The starting design is a nanobody modelled against a bacterial four helix bundle protein. Its CDR1 loop lies along the target's N-terminal tail, while CDR2 and CDR3 reach onto the neighbouring helices.

Target: MVFAKRFEELEVWQTARELTRQIYELTRTGSFSHDFGLRDQIRRAAVSIMSNIAEGYESGSKPAYLRYLSYAKASAGEVRAQLYVALDAGYLSPESYDALHNLAEKCSAQLSRFIVSLGGTYGT

Starting design: QLQLVESGGGLVQAGGSMRLSCAASRNSKIAFVGWHRQAPGKQRELVAKIGPFFTEYADSVKGRFTISRDNTKNTVYLQMNSLKVEDTAVYYCAALDARSLDLYWGQGTQVTVSS

In silico complex, binder last:
């Protein structure tokens, strides 16, 4: 039995990292890249998922850990909402939307399971 | 599938001590490990939890029980001191897999504290 010693070993953080990578890729070119407002908002929300998971893992206390994980879950919801805006604005193909939506939902579900298992109750 | 094996349970007199061990059946990355207990007629309750950066104890065992890990043996321990009859229960180890985020349980070990 080996403890995960670093937040990079957490699957939920790896999911958030892949989501963020794809968001930066899709916002770097084309019409999406010219909507500075939405582009900057969705990039910040995606990075916040990763940052909050890392801060919670490093916090050294269970209440702080739960609080940061709840912030990360809220940021995943923000990304999901902003993906609808990007889709409706015509910035994303249906394929790109589906891929990002599925990653954001996977990340949210992983955060929910982590929160529940750690001893918190969010959205039950 | 991760399998957890508890050991160290048995009969002990009130005021005595006992150490429980929890070992995983194979290499898995673990987010945290907890000890839980279920007394006759009661719901299962958390006793202690350990992660890479935290420990936590139920109020009823604080100062008497110590959760620890041995990285060289990949084992988590529950040292139980000043045992009371009220500590009599089946003790379960639980671990959250860091990759799958599935929660795995051991089969339990009986601890009986006699007066």

Numbering runs sequentially along each chain, without an antibody scheme. Binder Ser28 and Ile30 form backbone hydrogen bonds with the tail, and several binder side chains gather around target Phe3. Binder Ala31, Phe32, Phe54, Leu96 and Leu101 cover a helical patch formed by target Phe114, Ser117 and Leu118. Salt bridges join binder Lys29 to target Glu9 and binder Glu56 to target Lys62.

All structures and outcomes here are computed, and none is measured by experiment. Each round mutates the best design so far and is compared with it.

Does glycine 51 to arginine leave the nanobody's predicted binding better or worse?

Prediction: Worse. In CDR2, Gly51 only grazes target Phe3. The arginine variant cannot be placed reliably on the target, so its contacts are unknown. A long, charged side chain may be hard to fit where there was none. The starting design stays.

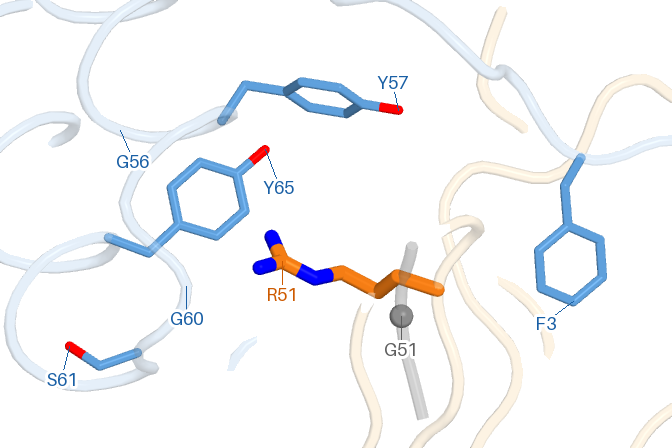
Glycine 51 to arginine, with the old residue in gray, the new in orange, and target residues including Phe3, Tyr57 and Tyr65 in blue. These views use one predicted model apiece and draw its polar contacts as dashes; the text follows the consensus of the predictions, so the two can differ.

Is the lysine 49 to asparagine variant expected to bind worse than the best design so far?

Prediction: No, it is about equivalent. Lys49 in CDR2 hydrogen bonds to the backbone of target Ser117 and Leu118, but sits near the like charge of target Lys62. Asparagine gives up those bonds and hardly reaches Lys62. Lost bonding and relieved repulsion may cancel, and the lysine stays.

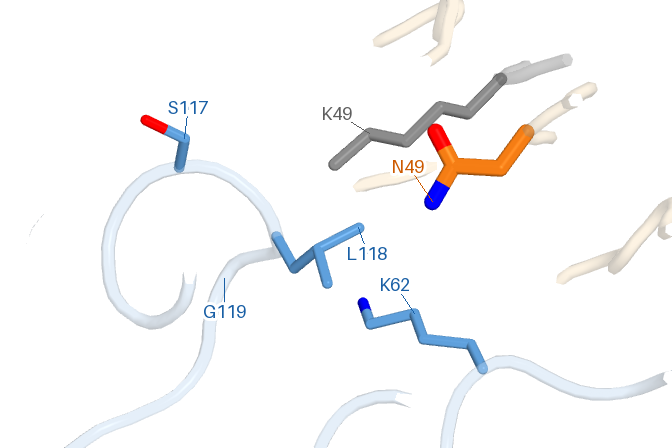
Lysine 49 to asparagine, with target Lys62, Ser117 and Leu118.

What is the computed effect of leucine 96 to phenylalanine on binding?

Prediction: Positive, and large. Leu96 in CDR3 rests against target Phe114 and Ser117. Phenylalanine keeps both and also reaches target Arg113, probably because a broad, flat ring covers more of this helix face. Elsewhere, binder Phe54 gains contact with target Ser61, and binder Leu101 with target Glu11. The mutation is carried forward.

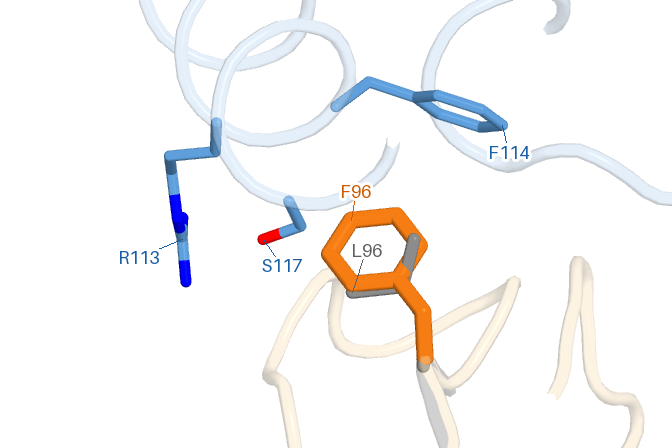
Leucine 96 to phenylalanine, beside target Arg113, Phe114 and Ser117.

Suppose lysine 29 to isoleucine were present. Would the modelled nanobody become a poorer binder?

Prediction: No, a better one. In the current model, Lys29 of CDR1 lies against target Ala4 and Glu9, forming a salt bridge with the latter. Isoleucine touches both without the bridge, and binder Val33 gains contact with target Met1. A salt bridge must compete with water, so a compact nonpolar side chain may be worth more here. Ile29 is kept.

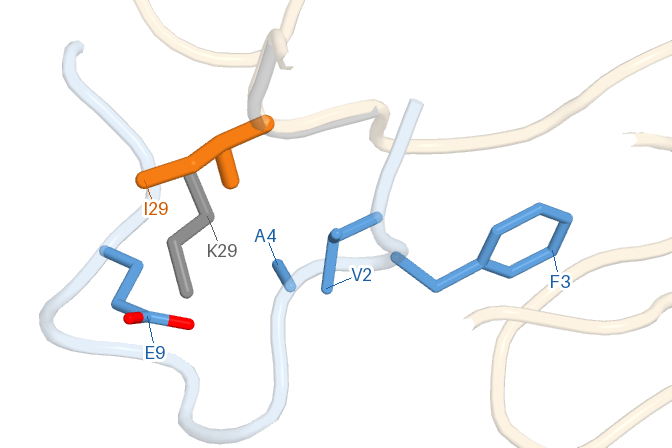
Lysine 29 to isoleucine, with target Val2, Phe3, Ala4 and Glu9.

Plainly put, do alanine 31 to tyrosine and isoleucine 50 to valine together help or harm predicted binding?

Prediction: They harm it greatly. Ala31 in CDR1 touches target Phe114, and tyrosine adds target Leu10. In CDR2, either side chain at position 50 meets target Phe3. Binder Phe53 gains target Gly60, but binder Val33 leaves target Phe3, binder Pro52 leaves target Tyr57, and binder Lys49 loses its hydrogen bond to target Ser117. The bulky tyrosine may push the surfaces out of register, although this round cannot separate the mutations. Both are dropped.

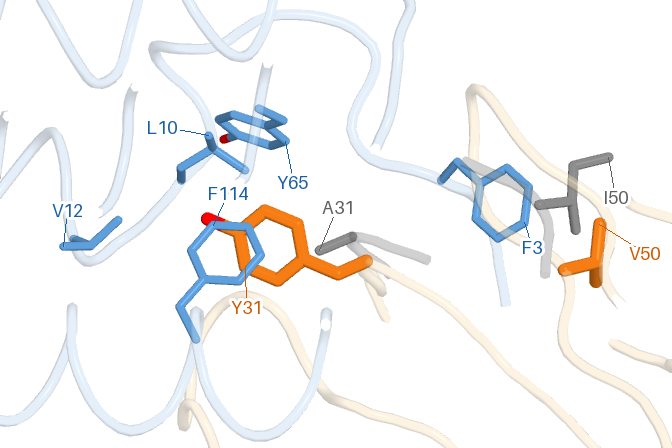
Alanine 31 to tyrosine and isoleucine 50 to valine, with target Phe3, Leu10 and Phe114.

Is binding expected to be better or worse with phenylalanine 96 to tyrosine and leucine 103 to glutamine?

Prediction: Far worse. Beforehand, Phe96 covers target Arg113, Phe114 and Ser117, while its CDR3 neighbour Leu103 just brushes that serine. Both replacements add polar groups, which can be costly to bury. The variant has no dependable modelled arrangement, however, so contacts cannot explain the loss or assign it. Neither mutation is kept.

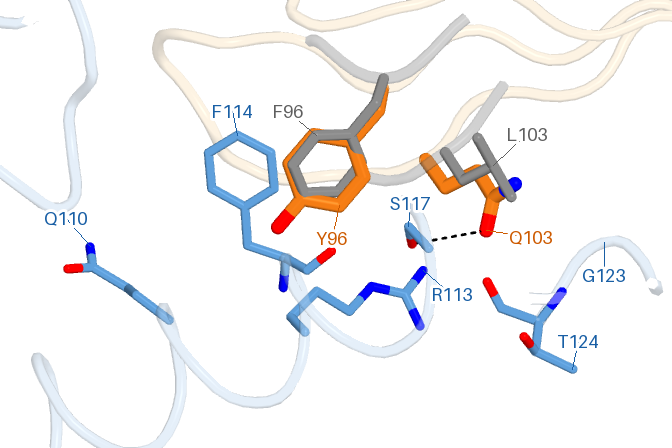
Phenylalanine 96 to tyrosine and leucine 103 to glutamine, with target Arg113, Phe114 and Ser117.

Is a variant with phenylalanine 32 to leucine and glutamate 56 to glutamine computed to bind worse than the best design so far?

Prediction: Yes, much worse. Phe32 in CDR1 spans target Phe114, Ser117 and Leu118, and Glu56 in CDR2 forms the salt bridge to target Lys62. The pair removes an aromatic ring and a charge at once. Either loss could matter, and the resulting complex is too uncertain to show which. Both original residues stay.

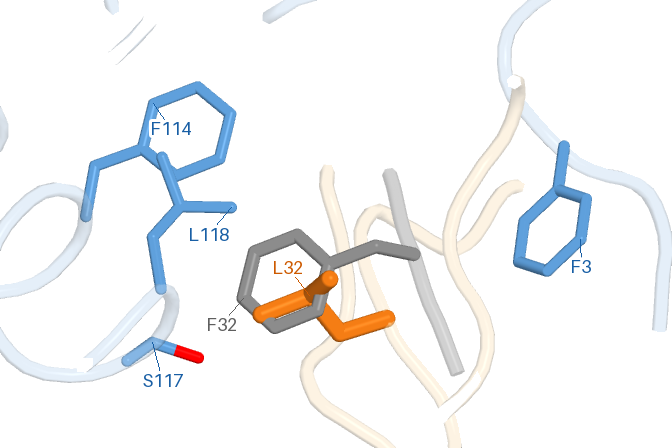
Phenylalanine 32 to leucine, with target Phe3, Phe114, Ser117 and Leu118.

What effect does phenylalanine 54 to leucine have on modelled binding?

Prediction: Strongly negative. Phe54 in CDR2 nestles among target Ser61, Lys62, Tyr65 and Leu118, linking two stretches of the bundle. Leucine only skims Tyr65 and Leu118, and binder Ile29 also loses target Glu9. Being hydrophobic is apparently not enough here: the site seems to need the ring's reach. Phe54 remains.

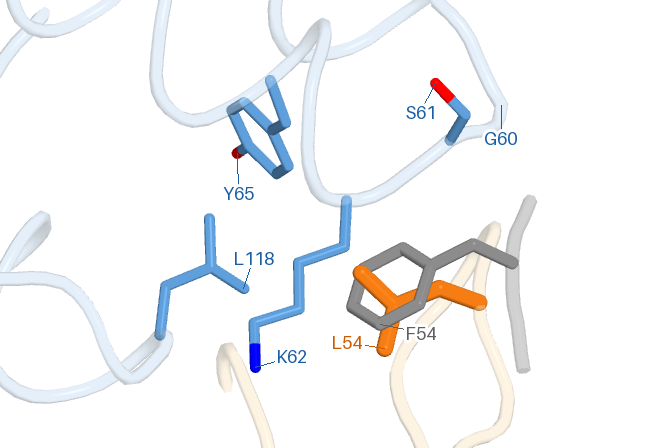
Phenylalanine 54 to leucine, among target Ser61, Lys62, Tyr65 and Leu118.

Suppose phenylalanine 53 to asparagine and leucine 101 to methionine were both present. Would you expect a poorer binder?

Prediction: No, a better one. Phe53 in CDR2 leans on target Tyr57, whereas asparagine hydrogen bonds to that residue's backbone. In CDR3, Leu101 currently touches target Glu11 and Gln110. Methionine keeps these, adds target Val12 and Phe114, and bonds through its own backbone to target Arg113. Binder Asn74 also gains a backbone hydrogen bond with target Met1, and binder Leu103 settles against target Ser117. The flexible methionine may fit better between the helices, but the credit belongs to the pair, and both are carried forward.

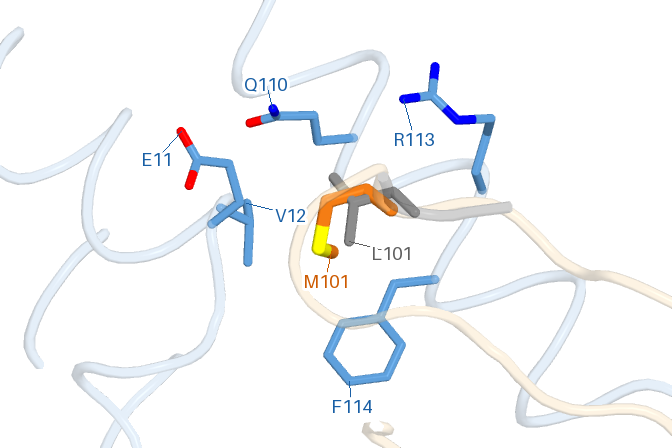
Leucine 101 to methionine, with target Glu11, Val12, Gln110, Arg113 and Phe114.

Does glycine 51 to serine help or harm computed binding?

Prediction: Neither, really. Serine, like glycine, makes only glancing contact with target Phe3. Binder Cys22, Ile29 and Pro52 lose contact with target Met1, Glu9 and Tyr57 respectively, at no evident cost. Taken with the arginine result, this suggests room for a small side chain but little to gain. Gly51 stays.

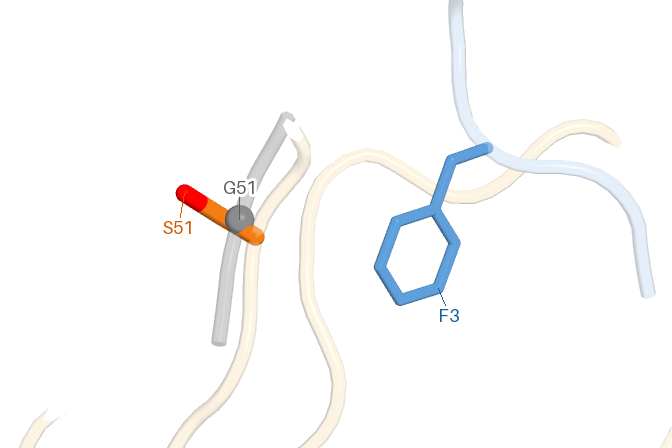
Glycine 51 to serine, beside target Phe3.

Does isoleucine 30 to valine leave predicted binding better or worse than in the best design so far?

Prediction: Neither; binding looks about equal. Both versions of this CDR1 residue lie against target Met1 and Phe3 and pair with the backbone of target Val2 and Ala4. Those hydrogen bonds use the main chain, which probably explains why trimming one carbon matters little. Ile30 is retained.

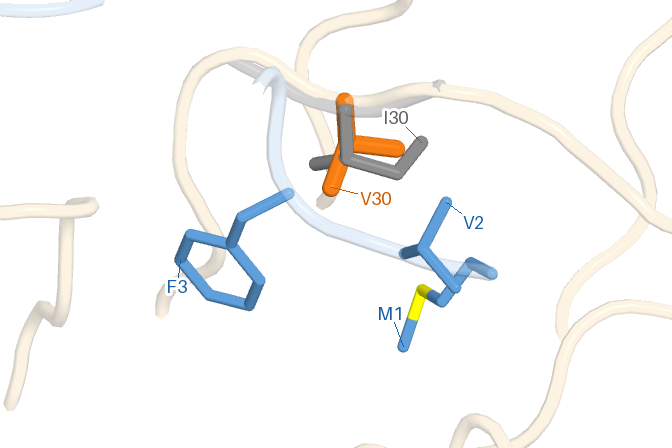
Isoleucine 30 to valine, with target Met1, Val2 and Phe3.

Is isoleucine 30 to valine combined with arginine 99 to threonine expected to bind worse?

Prediction: No, it is roughly equivalent. Valine again preserves the contacts with the tail. Arg99 in CDR3 only skirts target Glu9 and Glu11, and threonine skirts Glu11 alone, so the opposite charges seem to contribute little. A backbone hydrogen bond between binder Leu46 and target Thr121 also disappears. The pair is not adopted.

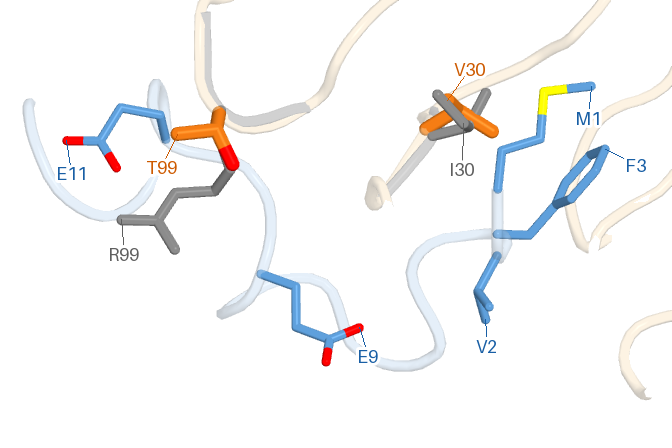
Isoleucine 30 to valine and arginine 99 to threonine, with target Met1, Phe3, Glu9 and Glu11.

What is the modelled effect of isoleucine 30 to valine with asparagine 53 to arginine?

Prediction: Neutral. Binder Val30 behaves as before. At binder position 53, arginine trades the hydrogen bond to target Tyr57 for contact with target Glu58 and Gly60, including a salt bridge to the glutamate. One polar interaction may simply replace another of similar worth. Neither mutation is kept.

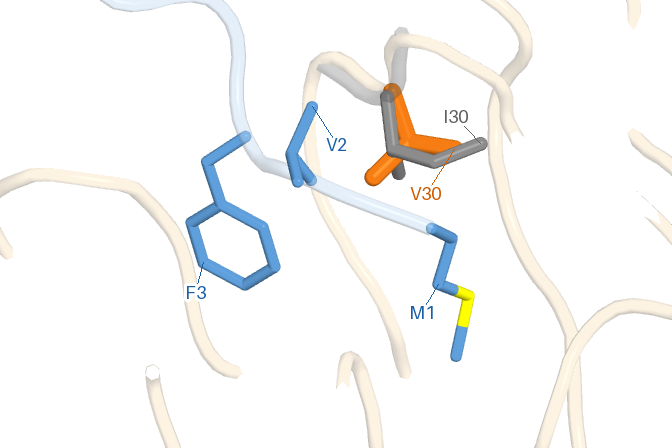
Isoleucine 30 to valine, alongside target Met1, Val2 and Phe3.

Suppose the design carried isoleucine 50 to valine and glutamate 56 to tryptophan. Would its predicted binding be poorer?

Prediction: No, about as good as before. Binder Val50 still meets target Phe3, and binder Trp56 lies against target Lys62 without the salt bridge. In the framework, Cys22 loses target Met1, and Leu46 loses its contact and hydrogen bond with target Thr121. Neither mutation is adopted. Their tolerance hints that the changes at binder positions 31 and 32 drove the earlier paired losses, though neither is tested alone.

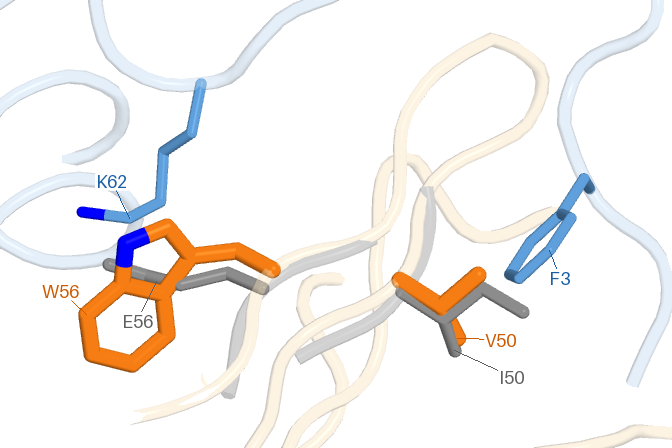
Glutamate 56 to tryptophan and isoleucine 50 to valine, with target Phe3 and Lys62.

Is leucine 103 to glutamate expected to help or harm binding?

Prediction: Neither, really. Binder Leu103 rests on target Ser117, and glutamate hydrogen bonds to it instead, apparently an even exchange. Leucine stays. Since this position accepts a polar residue, tyrosine at binder position 96 becomes the likelier cause of the loss seen when it accompanies Gln103.

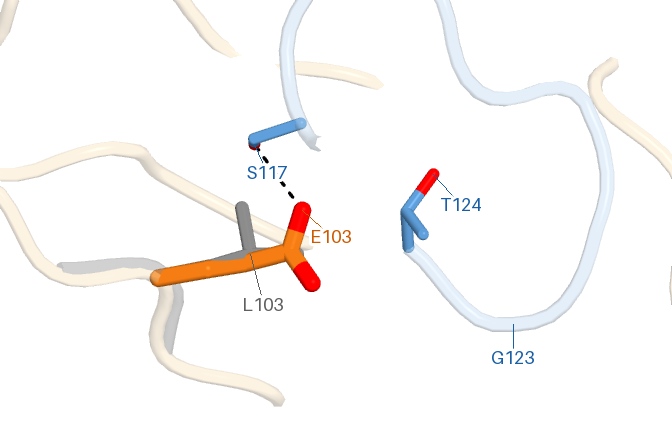
Leucine 103 to glutamate, with target Ser117, Gly123 and Thr124.

Does asparagine 53 to histidine make computed binding better or worse?

Prediction: Neither; the two look about equal. Histidine leans against target Tyr57 where asparagine bonds to its backbone. With arginine also tolerated, this CDR2 position seems to have several comparable ways of meeting the target. Asn53 remains.

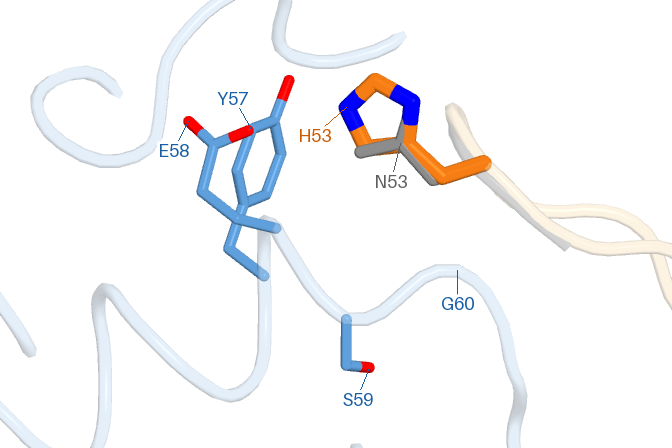
Asparagine 53 to histidine, with target Tyr57, Glu58, Ser59 and Gly60.

Is the phenylalanine 96 to serine variant modelled as a worse binder than the best design so far?

Prediction: Yes, far worse. The ring's coverage of target Arg113, Phe114 and Ser117 shrinks to a faint touch on Ser117. Binder Met101 gains contact with target Arg113, but binder Leu46 parts from target Thr121 and binder Lys49 loses a hydrogen bond to target Gly120. Serine probably leaves the helix face uncovered, in keeping with the gain from leucine to phenylalanine. Phe96 stays.

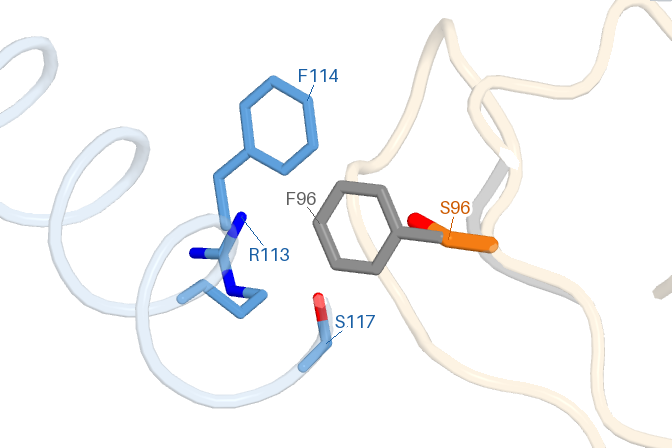
Phenylalanine 96 to serine, with target Arg113, Phe114 and Ser117.

What, is the expected effect of arginine 26 to asparagine on binding?

Prediction: Neutral. Either residue at this CDR1 position scarcely reaches target Met1, so there seems little to gain or lose. Binder Ile30 loses contact with target Phe3 without a clear penalty. The mutation is not kept.

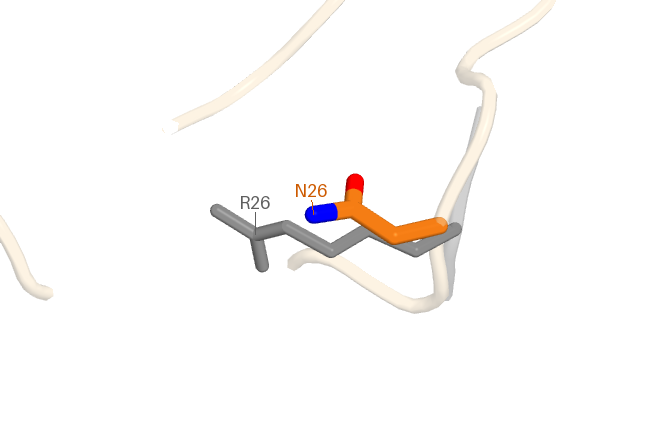
Arginine 26 to asparagine, with no target residue close enough to be drawn.

The best design overall comes from round nine and carries lysine 29 to isoleucine, phenylalanine 53 to asparagine, leucine 96 to phenylalanine and leucine 101 to methionine. It is predicted to bind far better than the starting design, and its interface is modelled with confidence.

Final design: QLQLVESGGGLVQAGGSMRLSCAASRNSIIAFVGWHRQAPGKQRELVAKIGPNFTEYADSVKGRFTISRDNTKNTVYLQMNSLKVEDTAVYYCAAFDARSMDLYWGQGTQVTVSS

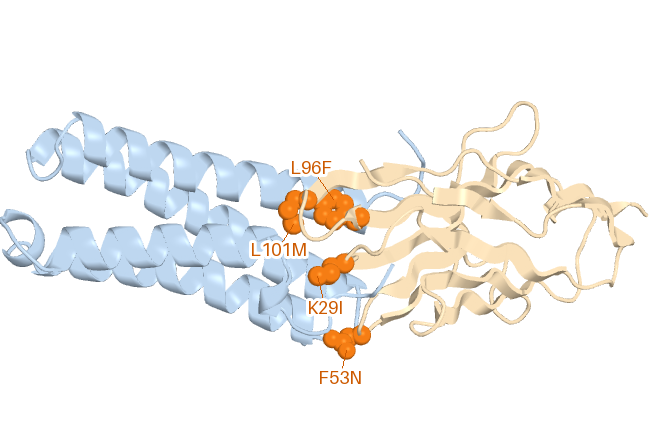
The whole final complex, with the target in pale blue, the binder in pale orange and the side chains that differ from the start as orange spheres.

Against this target, the predictions favor aromatic coverage of the helices. Phenylalanine at binder position 96 covers target Arg113, Phe114 and Ser117, and another at binder position 54 spans target Lys62, Tyr65 and Leu118. Binder Phe32 probably belongs with them, though its evidence comes from a paired mutation. Methionine at binder position 101 is favored together with asparagine at 53, where histidine or arginine does about as well.

Along the target's tail, the favored design keeps backbone pairing through binder positions 28 and 30, with isoleucine at 29 and a branched nonpolar side chain at 30 and 50. Binder positions 26, 49, 56, 99 and 103 appear more forgiving, and individual salt bridges seem to count for less than close nonpolar contact.

The predictions argue against shrinking the binder's rings at 54 and 96 and against arginine at 51. More tentatively, they discourage leucine at 32, a hydroxyl on the ring at 96 and added bulk at 31. They favor keeping binder positions 31 and 51 small, while the large hydrophobic side chains nearby carry the interface.